# Designing a minibinder against glucose-1-phosphate adenylyltransferase

A surface that mixes nonpolar side chains, exposed backbone and charges poses a chemical problem: a binder must cover the greasy parts without taking water from polar groups and leaving them unpaired. We meet that problem here with a 93-residue minibinder against a Planococcaceae glucose-1-phosphate adenylyltransferase. All structures and outcomes below are computed predictions, and none is a laboratory measurement.

Target sequence: MKLVAIIDATVKLPGLEDLTLYRSAASIPFAGRYRLIDFTLSNIVNSGITSVGVFPSYPFVSLMDHIGRGKSWDLDRRKDGLFFLPVSTKDSGQMSVGGFAALEEHMVFFERSRQEYAVITNCFTVSQIDYEDMLESHIESGADVTEAVSNGQPLRSYILKRSLLIEFLKNYRQNQVFSVEDCVRRKKSSYKFGVYEYEGYCAVIDSIDSYFKASMDLLEPEKRNALFLPERPIYTKVKDEPPTRYMKGSSVKRALVANGSTIRGTVVDSIISRAVVIKENTKADHCIIMQKCTIEENCDLAYVIADKNVFIEAGTVLKGTAEEPIVLRKGERILKEEVR

Starting binder: MKLEDFSLLFPKFDIGQLLFEILLDVSDDDDDDDDDDNDERRKKAIKNIKEFKELVEEYFKERKDDDSEEFKKFKKEAKRNIEIYLDEFENNR

This is the structural model for those sequences.
């Protein structure tokens, strides 16, 4: 394969702060059993790429534990494979993809790679992009740097020669260009810039609003089937969980429900992760409920995103909107006497 | 891990990847797999990183007369990677 892949997991996403207090954006739970990076990693391996550098910033332990040696993506290899390359950059203002200061911390990775081209991508774009097809477009156009777009929306993925990337990494202070993305935006006169039009489902998940919308998209069969393609599987960390238990009196409609949960109430237009307990007479409508949440009886929830290990006391009523879902932070305990 | 094993890997091994593998090995029996508040795992990780740091420092003392650019680069990478993982486990949850 002619491509080495770089996943930039250092990008600051202020719109996702409520979900990134304790984890990298790359490890945000998505679609019941996945993390956001699973889509990027799966696209990489489904494109025939066997050498991948993941560049996270703090905090990254959850990401580290999730991807491991990359076994779920067949990246636990003696040659090439998955490289976990954390950076010490504490610049919370870095919002561009492909930041040279962060990537430079692991210059040896780029110098030791044998591939002629590099793809620089992010951990928060959900799609079925084919990087081999993007590379073919890059080569045919004669571009120095190609950006992936969809209907005018940047997907914040870039292809360039590895030798050009190394040149950028060595000279960015002199050049006063600090990321691949900034290079593309400025369109320096000496380089030719290409555009690769991606066709298919995609979502750039950089805010609570886009996260919620993309999650609800997957409840629609047409959109879900456009993302989850049998011939291009989305891989994730394997967990052995028993099937979810649907107790007497439960009702579940238009929902994605992972294994390992217990549902006694009503779930509609919602996403339920592993190890969730939803007790009797509780209704969850347009909710995203992450792992290990316990929602006691007689709750009435609409447009709620509950992060991991949230506890909701019996009789609680929480009503957000599609435009402003209520976000409950990891480990939060919601007591009925509290106004939300 | 022994000091002699460490010496056999220089200059070809990536200290960051070795630390990564060591720290994955302390993460056994975690059925919830990620982003857990596990104080036992955190303490074990910090201990293992500090033990690794001691081995690396002993290796540097044994090779203090090596002034090659390759060894200088190796020392910088080792110190940086140890600092990154210690910062993560000591200062982030």
């Amino acid at each position: 394969m002619k491509l080495v892949a770089i996943i930039d997991a250092t990008v600051k996403l202020p719109g996702l702060e409520d979900l990134t207090l304790y984890r990298s954006a790359a490890s945000i739970p998505f679609a019941g059993r996945y993390r956001l990076i699973d889509f990027t990693l799966s696209n990489i391996v489904n494109s025939g790429i066997t050498s991948v550098g993941v560049f996270p910033s703090y905090p990254f332990v959850s990401l580290m534990d999730h991807i491991g040696r990359g076994k779920s993506w067949d990246l636990d290899r003696r040659k090439d494979g998955l490289f976990f390359l954390p950076v010490s950059t504490k610049d919370s203002g870095q919002m561009s993809v492909g930041g040279f200061a962060a990537l430079e911390e692991h210059m040896v990775f780029f110098e030791r790679s044998r591939q002629e081209y590099a793809v620089i991508t992010n951990c928060f774009t959900v799609s079925q992009i084919d990087y081999e097809d993007m590379l073919e477009s890059h080569i045919e156009s004669g571009a120095d740097v190609t950006e992936a777009v969809s209907n005018g929306q940047p997907l914040r993925s870039y292809i360039l020669k590895r030798s050009l990337l190394i040149e950028f990494l060595k000279n960015y202070r002199q050049n006063q260009v600090f990321s691949v993305e900034d290079c593309v935006r400025r369109k320096k006169s000496s380089y030719k810039f290409g555009v690769y039009e991606y066709e298919g489902y995609c979502a750039v998940i950089d805010s609570i609003d886009s996260y919620f919308k993309a999650s609800m998209d997957l409840l629609e069969p047409e959109k879900r089937n456009a993302l989850f393609l049998p011939e291009r599987p989305i891989y994730t960390k394997v967990k052995d969980e028993p099937p979810t238990r649907y107790m007497k009196g439960s009702s579940v409609k238009r929902a994605l429900v992972a294994n390992g949960s217990t549902i006694r109430g009503t779930v509609v237009d919602s996403i339920i992760s592993r190890a969730v307990v939803i007790k009797e007479n509780t209704k969850a409508d347009h909710c995203i409920i992450m792992q290990k949440c316990t929602i006691e009886e007689n709750c009435d929830l609409a447009y709620v995103i509950a992060d991991k290990n949230v506890f909701i006391e019996a009789g609680t009523v929480l009503k957000g909107t599609a435009e402003e879902p209520i976000v409950l932070r990891k480990g939060e305990r919601i007591l009925k006497e509290e106004v939300r | 891990m022994k000091l002699e094993d460490f010496s056999l890997l220089f200059p070809k091994f990536d200290i960051g990847q070795l630390l990564f593998e060591i720290l994955l090995d302390v993460s056994d029996d975690d059925d919830d797999d990620d982003d857990d508040d596990n104080d036992e795992r955190r303490k074990k990780a910090i201990k293992n990183i500090k033990e690794f740091k001691e081995l690396v420092e002993e290796y540097f003392k044994e090779r203090k007369d090596d002034d090659s650019e390759e060894f200088k680069k190796f020392k910088k990478e080792a110190k940086r990677n140890i600092e990154i993982y210690l910062d993560e486990f000591e200062n982030n949850r």

The binder's fourth helix lies against target Y58 to V61 and P86 to S88. Its second helix meets target M64, G68 and F84, while an aspartate-rich loop faces target lysines and arginines. Each mutant is made from, and compared with, the parent, meaning the best design so far. Changes come in groups, so assigning an effect to any one is an inference.

## The acidic loop and its flanking helices

D31Y+D34Y+F89L is predicted to disfavor binding to the target. Binder D34 forms salt bridges with target R35 and K308, whereas tyrosine gives these up and rests against target D65. Binder Y31 gains a backbone hydrogen bond with target K239, but L89 only grazes target V61, which phenylalanine covers. Lost charge pairing and looser packing may both contribute. The starting design remains the parent.

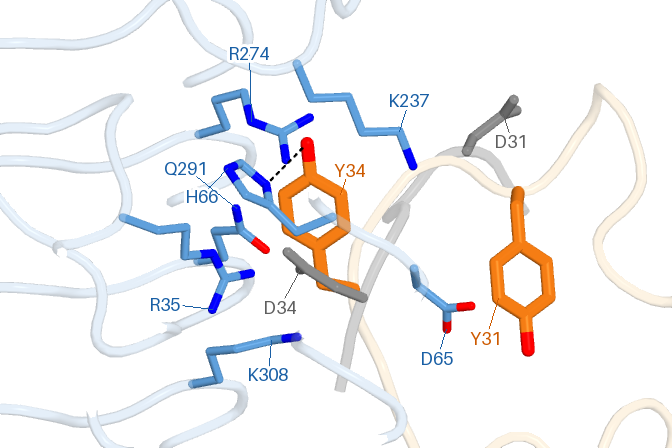
D34Y and D31Y near target R35, D65, R274 and K308, with old side chains gray, new ones orange and target residues blue. Each close-up shows one of several predicted models, with close polar atoms joined by dashes; the text follows the consensus of the predictions, so the two can differ.

F20V+D32A+N81R is a predicted regression from the parent. Binder F20 spans target M64, G68 and F84; the smaller valine keeps only F84 of these and adds P86. Alanine at binder position 32 removes the salt bridges to target K292 and K308. Although binder R81 finds the backbone of target P86, the pose shifts and binder R80 loses its salt bridge to target E105.

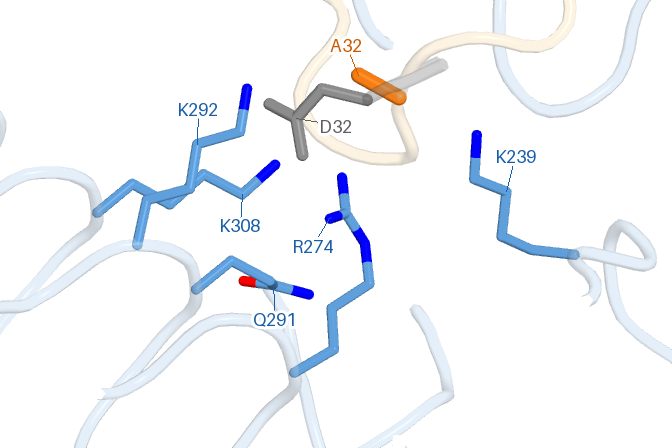
D32A beside target K239, R274, K292 and K308.

## The fourth helix and neighboring contacts

With D35E+I84R in place, the modelled binder engages the target worse than the parent does. Binder I84 nestles among target Y58, F60, P86, V87 and S88. Arginine exchanges that packing for a hydrogen bond to the P86 backbone and a salt bridge to target E105, probably a poor trade on a largely nonpolar patch. Binder E35 also loses the aspartate's links to target R23 and K330.

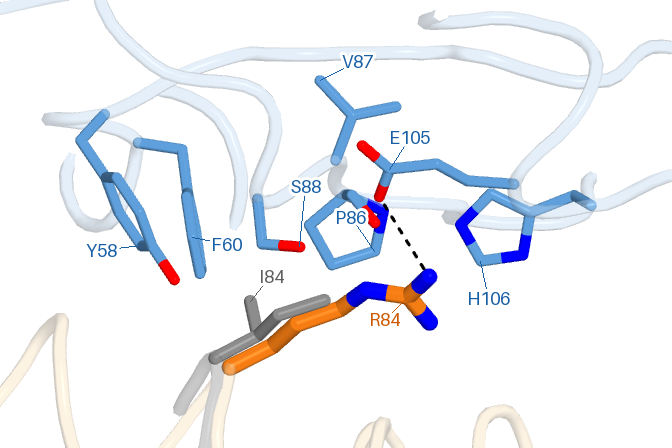
I84R among target Y58, F60, P86 and E105.

If R80K+I84Y is made, the binder is expected to bind much worse. In the parent, R80 pairs with target E105 and I84 occupies the nearby patch. The mutant cannot be placed reliably, so its contacts are unknown. Tyrosine may be too bulky, and lysine offers fewer hydrogen bond donors than arginine.

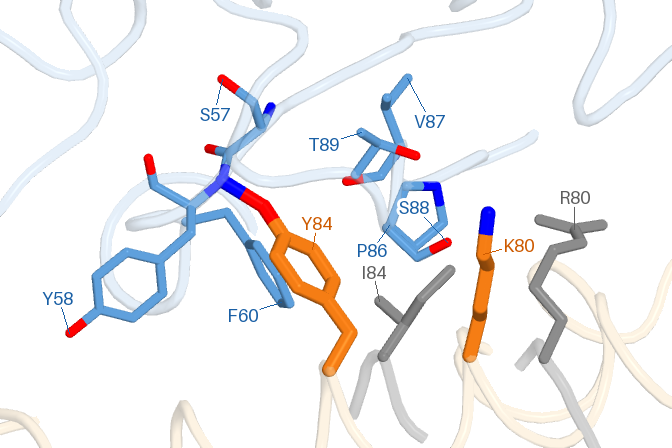
I84Y and R80K with target Y58, F60, P86 and S88.

The Q17H+K73E+F89Y form is predicted to perform on a par with the parent. Binder H17 lies against target F83 and hydrogen bonds to the F84 backbone, while reversing the charge at binder position 73 removes a salt bridge to target E111. Binder Y89 still covers target V61. Gains and losses may cancel, and the changes are not kept.

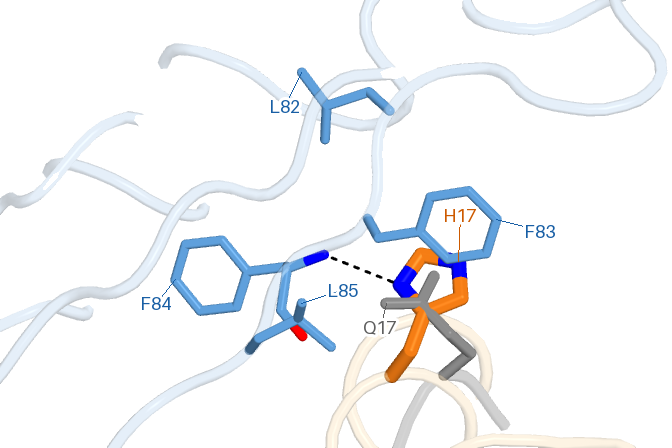
Q17H alongside target L82, F83, F84 and L85.

For D37E+R41Y+F89I, predicted binding goes down sharply. Binder R41, in the third helix, forms a salt bridge with target D65; uncharged tyrosine merely brushes target V61 and M64. Binder I89 hardly reaches V61, and binder position 37 has little contact to lose. The missing ion pair and the missing ring at 89 are the likeliest causes.

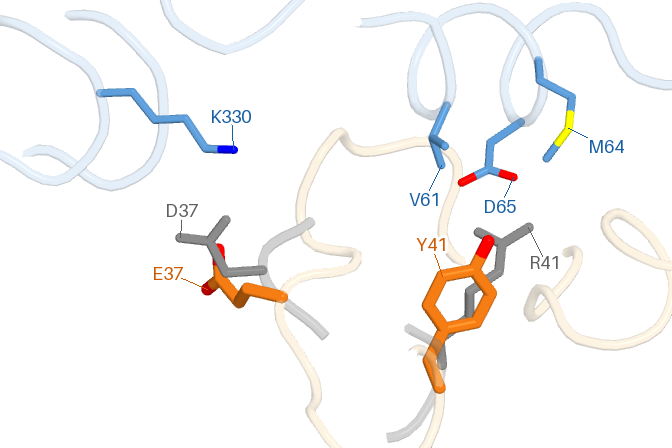
R41Y and D37E with target V61, M64, D65 and K330.

F20L+I84L+F89W disfavors binding in the prediction. All three side chains remain hydrophobic, yet binder L20 no longer reaches target G68 and binder L84 loses target F60. Binder W89 keeps target V61 without finding another partner. Shape seems to matter as well as greasiness: leucine and isoleucine have the same atoms but branch at different places.

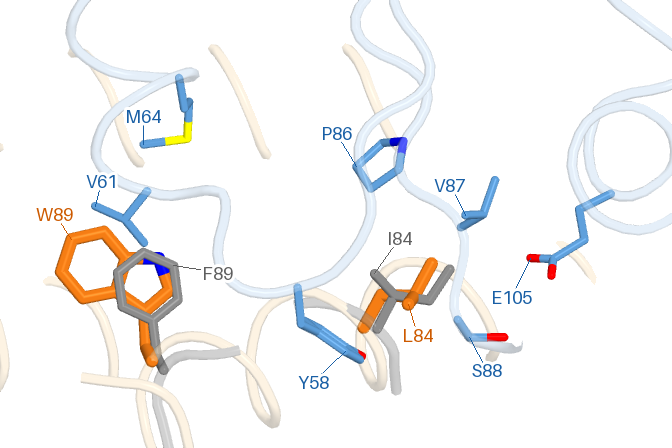
I84L and F89W near target Y58, V61, P86 and V87.

D87V+E88Y is computed to be a step back from the parent. Binder E88 hydrogen bonds to the backbone of target F60 and V61, a role that suits a carboxylate facing exposed amides. Tyrosine leans on target Y58 and F60 but makes neither bond. Binder V87 loses the salt bridge to target K90, and binder I84 loses its hold on Y58 and F60. New salt bridges from the acidic loop evidently do not compensate.

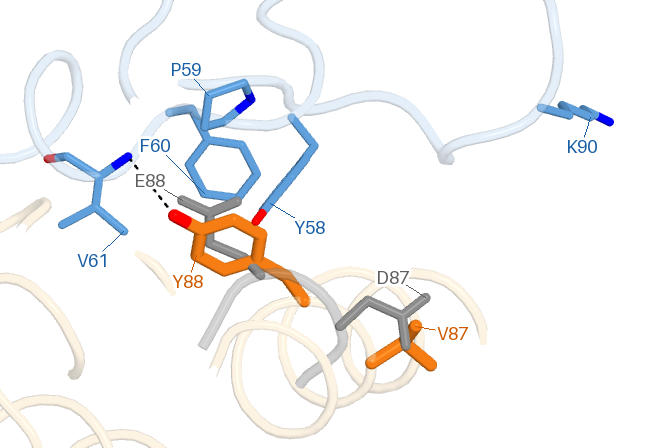
E88Y and D87V beside target Y58, F60, V61 and K90.

## The loops and the binder's tail

With D36E+R93S in place, the target is predicted to be engaged about as well as by the parent. The longer binder E36 reaches target K330 for a salt bridge, while serine at the binder's end gives up only a glancing touch with target Y22. Exposed ion pairs compete with water, which may explain why the new one adds so little. The parent stays.

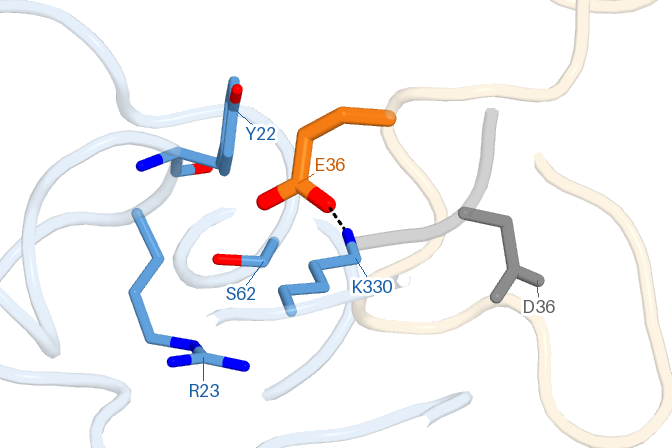
D36E near target Y22, R23 and K330, with the old binder laid onto the new pose.

If F13N+N92M is made, the binder is expected to bind better. Binder F13 has no steady partner, whereas N13 makes a backbone hydrogen bond with target R112. In the tail, binder N92 lies against target Y58, but methionine settles on target V61, a sensible partner for a flexible nonpolar chain. Either change could supply the gain, which comes despite a lost salt bridge between binder D34 and target K308. Both are carried forward in the new parent.

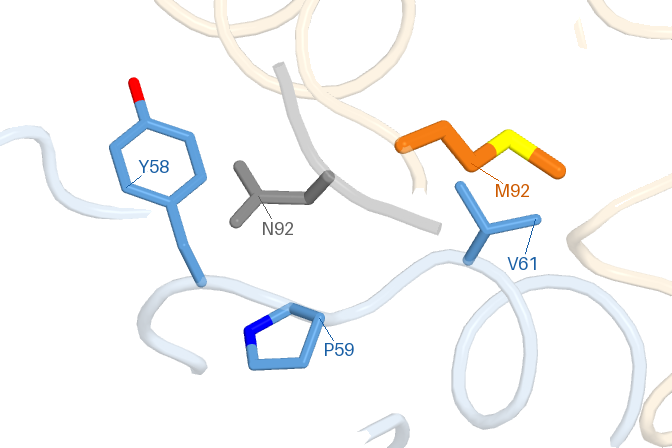
N92M beside target Y58, P59 and V61.

## Around the second helix

The L23N+S27K form performs far worse than the parent in the prediction. Binder S27 hydrogen bonds to target D65, while lysine finds no lasting partner despite its complementary charge. Binder N23 sits closer against target M64 than leucine does, putting a polar amide beside a nonpolar group. Asparagine may also weaken the helix; the contacts alone do not clearly explain so large a drop.

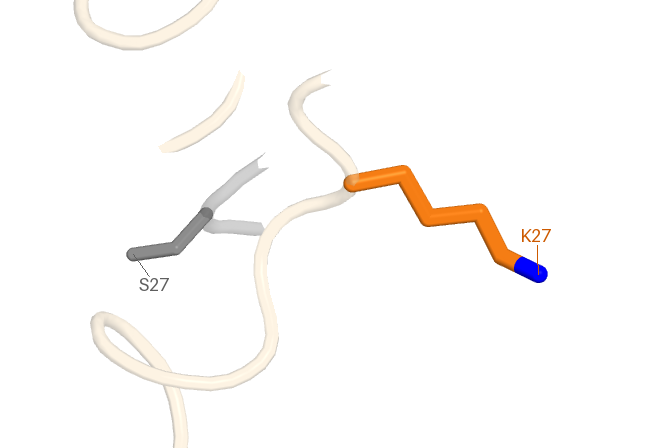
S27K with the old binder laid onto the new pose and no target residue near enough to draw.

For E21I+I84E+E88N, predicted binding falls steeply. In the parent, E21 pairs with target R69, I84 covers the patch around target F60 and P86, and E88 grips target backbone. No dependable pose emerges for the mutant. Plausibly it removes charge where the target uses it and adds charge where the target offers a greasy surface.

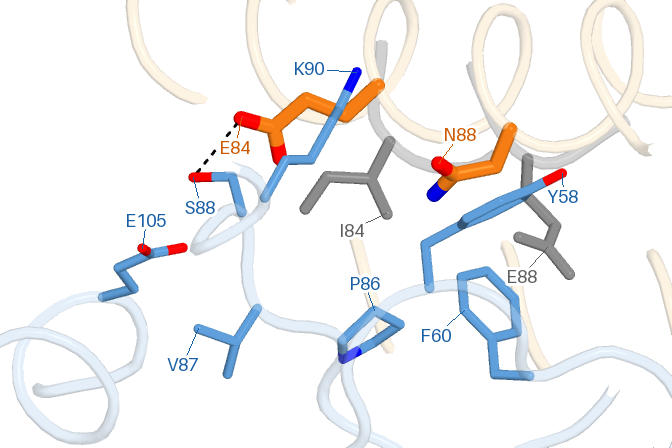
I84E and E88N with target Y58, F60, P86 and K90.

N13Y+F20Q is predicted to disfavor binding. Binder Y13 loses the backbone hydrogen bond with target R112. Binder Q20 still touches target M64 and F84 but misses G68, as valine and leucine do at this position. Nearby, binder Q17 loses its hydrogen bond to the backbone of target F84, suggesting that this whole stretch sits less snugly.

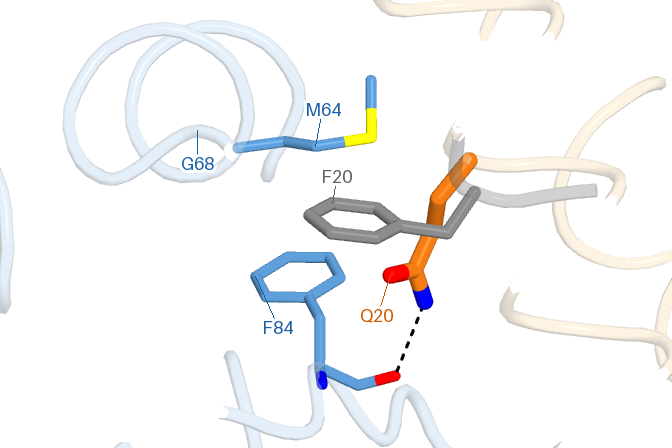
F20Q facing target M64, G68 and F84.

F10M+K12P is a computed regression from the parent. Binder K12 hydrogen bonds to the backbone of target R77 and D80 and lies along target F83. Proline has neither the reach nor the amino group, and these contacts vanish. Binder position 10 has no steady contact in either form, so K12P is the likelier cause.

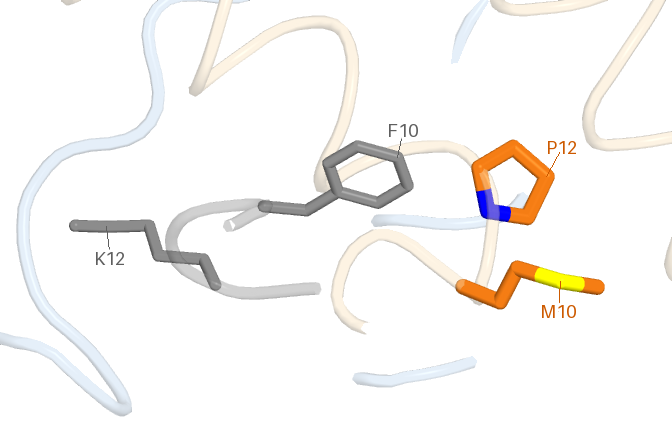
K12P and F10M with the old binder laid onto the new pose and no target residue close enough to show.

With F20Y+D30T+D36E in place, the modelled binder engages the target better than the parent does. Binder Y20 retains the ring's contacts with target M64, G68 and F84 and adds hydrogen bonds to the backbone of M64 and G68. Binder positions 30 and 36 have no steady partners before or after, which points to the new hydroxyl without isolating it. This mutant becomes the parent, with all three changes kept.

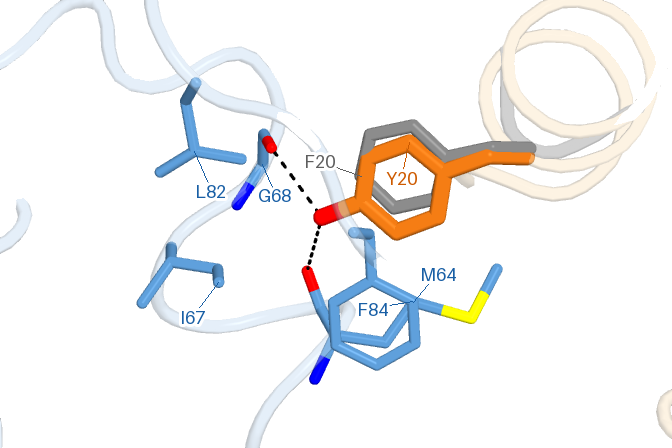
F20Y among target M64, I67, G68 and F84.

## Acidic side chains around the interface

If D35V+I82V is made, the binder is expected to bind about equally well. In this parent, D35 sits near the like charge of target D65; valine removes that pairing but only skims target K330. Binder position 82 has no steady target contact either way. Contacts elsewhere come and go with no clear net benefit, and the parent is retained.

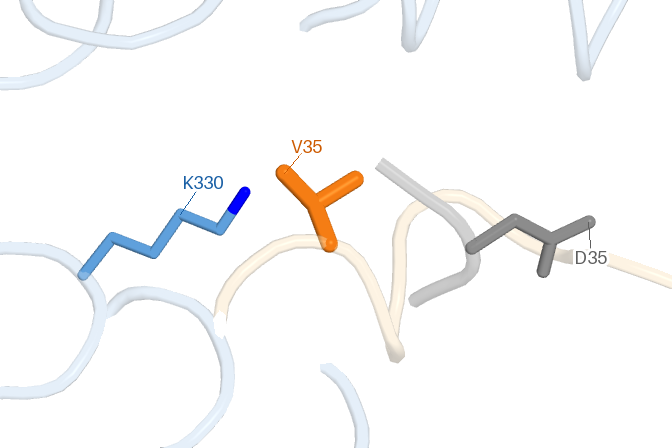
D35V near target K330, with the old binder laid onto the new pose.

The E57D+D87E form is predicted to perform on a par with the parent. Binder D87 pairs with target K90, whereas the longer glutamate rests against and hydrogen bonds to target Y58, apparently an even exchange. Binder position 57 holds no target contact in either form. Neither change is kept.

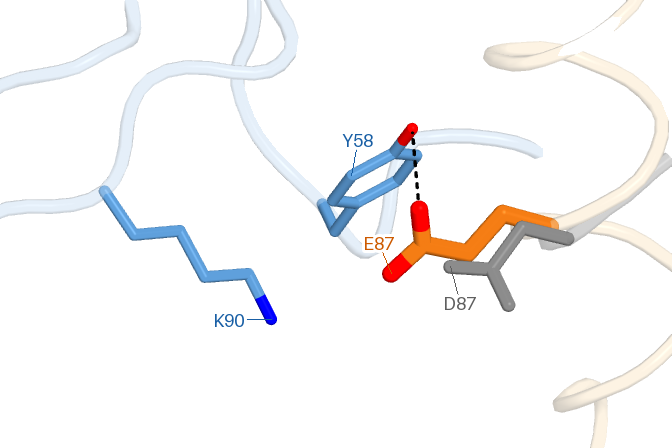
D87E with target Y58 and K90.

## The interface as a whole

The best design carries F13N+F20Y+D30T+D36E+N92M. It is predicted to bind far better than the start, and its interface is modelled with confidence.

Final binder: MKLEDFSLLFPKNDIGQLLYEILLDVSDDTDDDDDEDNDERRKKAIKNIKEFKELVEEYFKERKDDDSEEFKKFKKEAKRNIEIYLDEFENMR

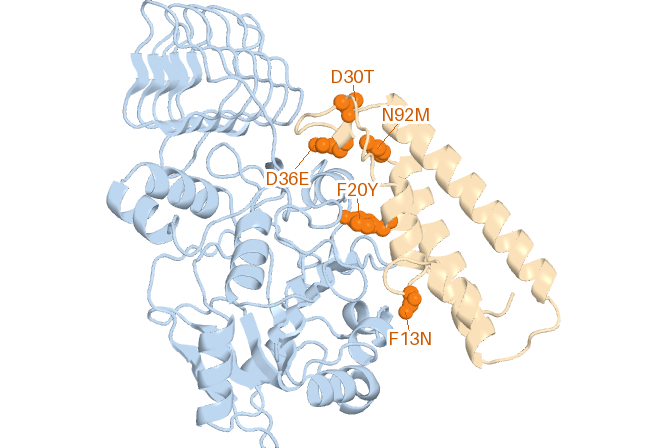
The final complex, with the target pale blue, the binder pale orange and side chains that differ from the start as orange spheres.

The predictions favor two well-fitted patches that combine nonpolar packing with hydrogen bonds to target backbone. On the binder's second helix, position 20 wants an aromatic ring across target M64, G68 and F84, preferably tyrosine. On the fourth, they favor isoleucine at 84, tyrosine at 85 (never varied) and glutamate at 88 against the backbone of target F60 and V61. Phenylalanine or tyrosine at binder position 89 and methionine at 92 suit target V61.

Around these patches, the favored design keeps binder K12 at the backbone of target R77, binder N13 at target R112, binder E21 at target R69 and binder R80 at target E105. It also keeps binder S27, the pairing of binder R41 with target D65, and acids at binder positions 32 and 34 facing target K292 and K308. Binder positions 36 and 87 appear to accept either acid.

Although no change is tested alone, the predictions argue against removing the ring at binder position 20, placing charge, bulk or different branching at 84, or sacrificing the polar contacts of K12, R41 and E88. They favor additions that leave the existing fit intact.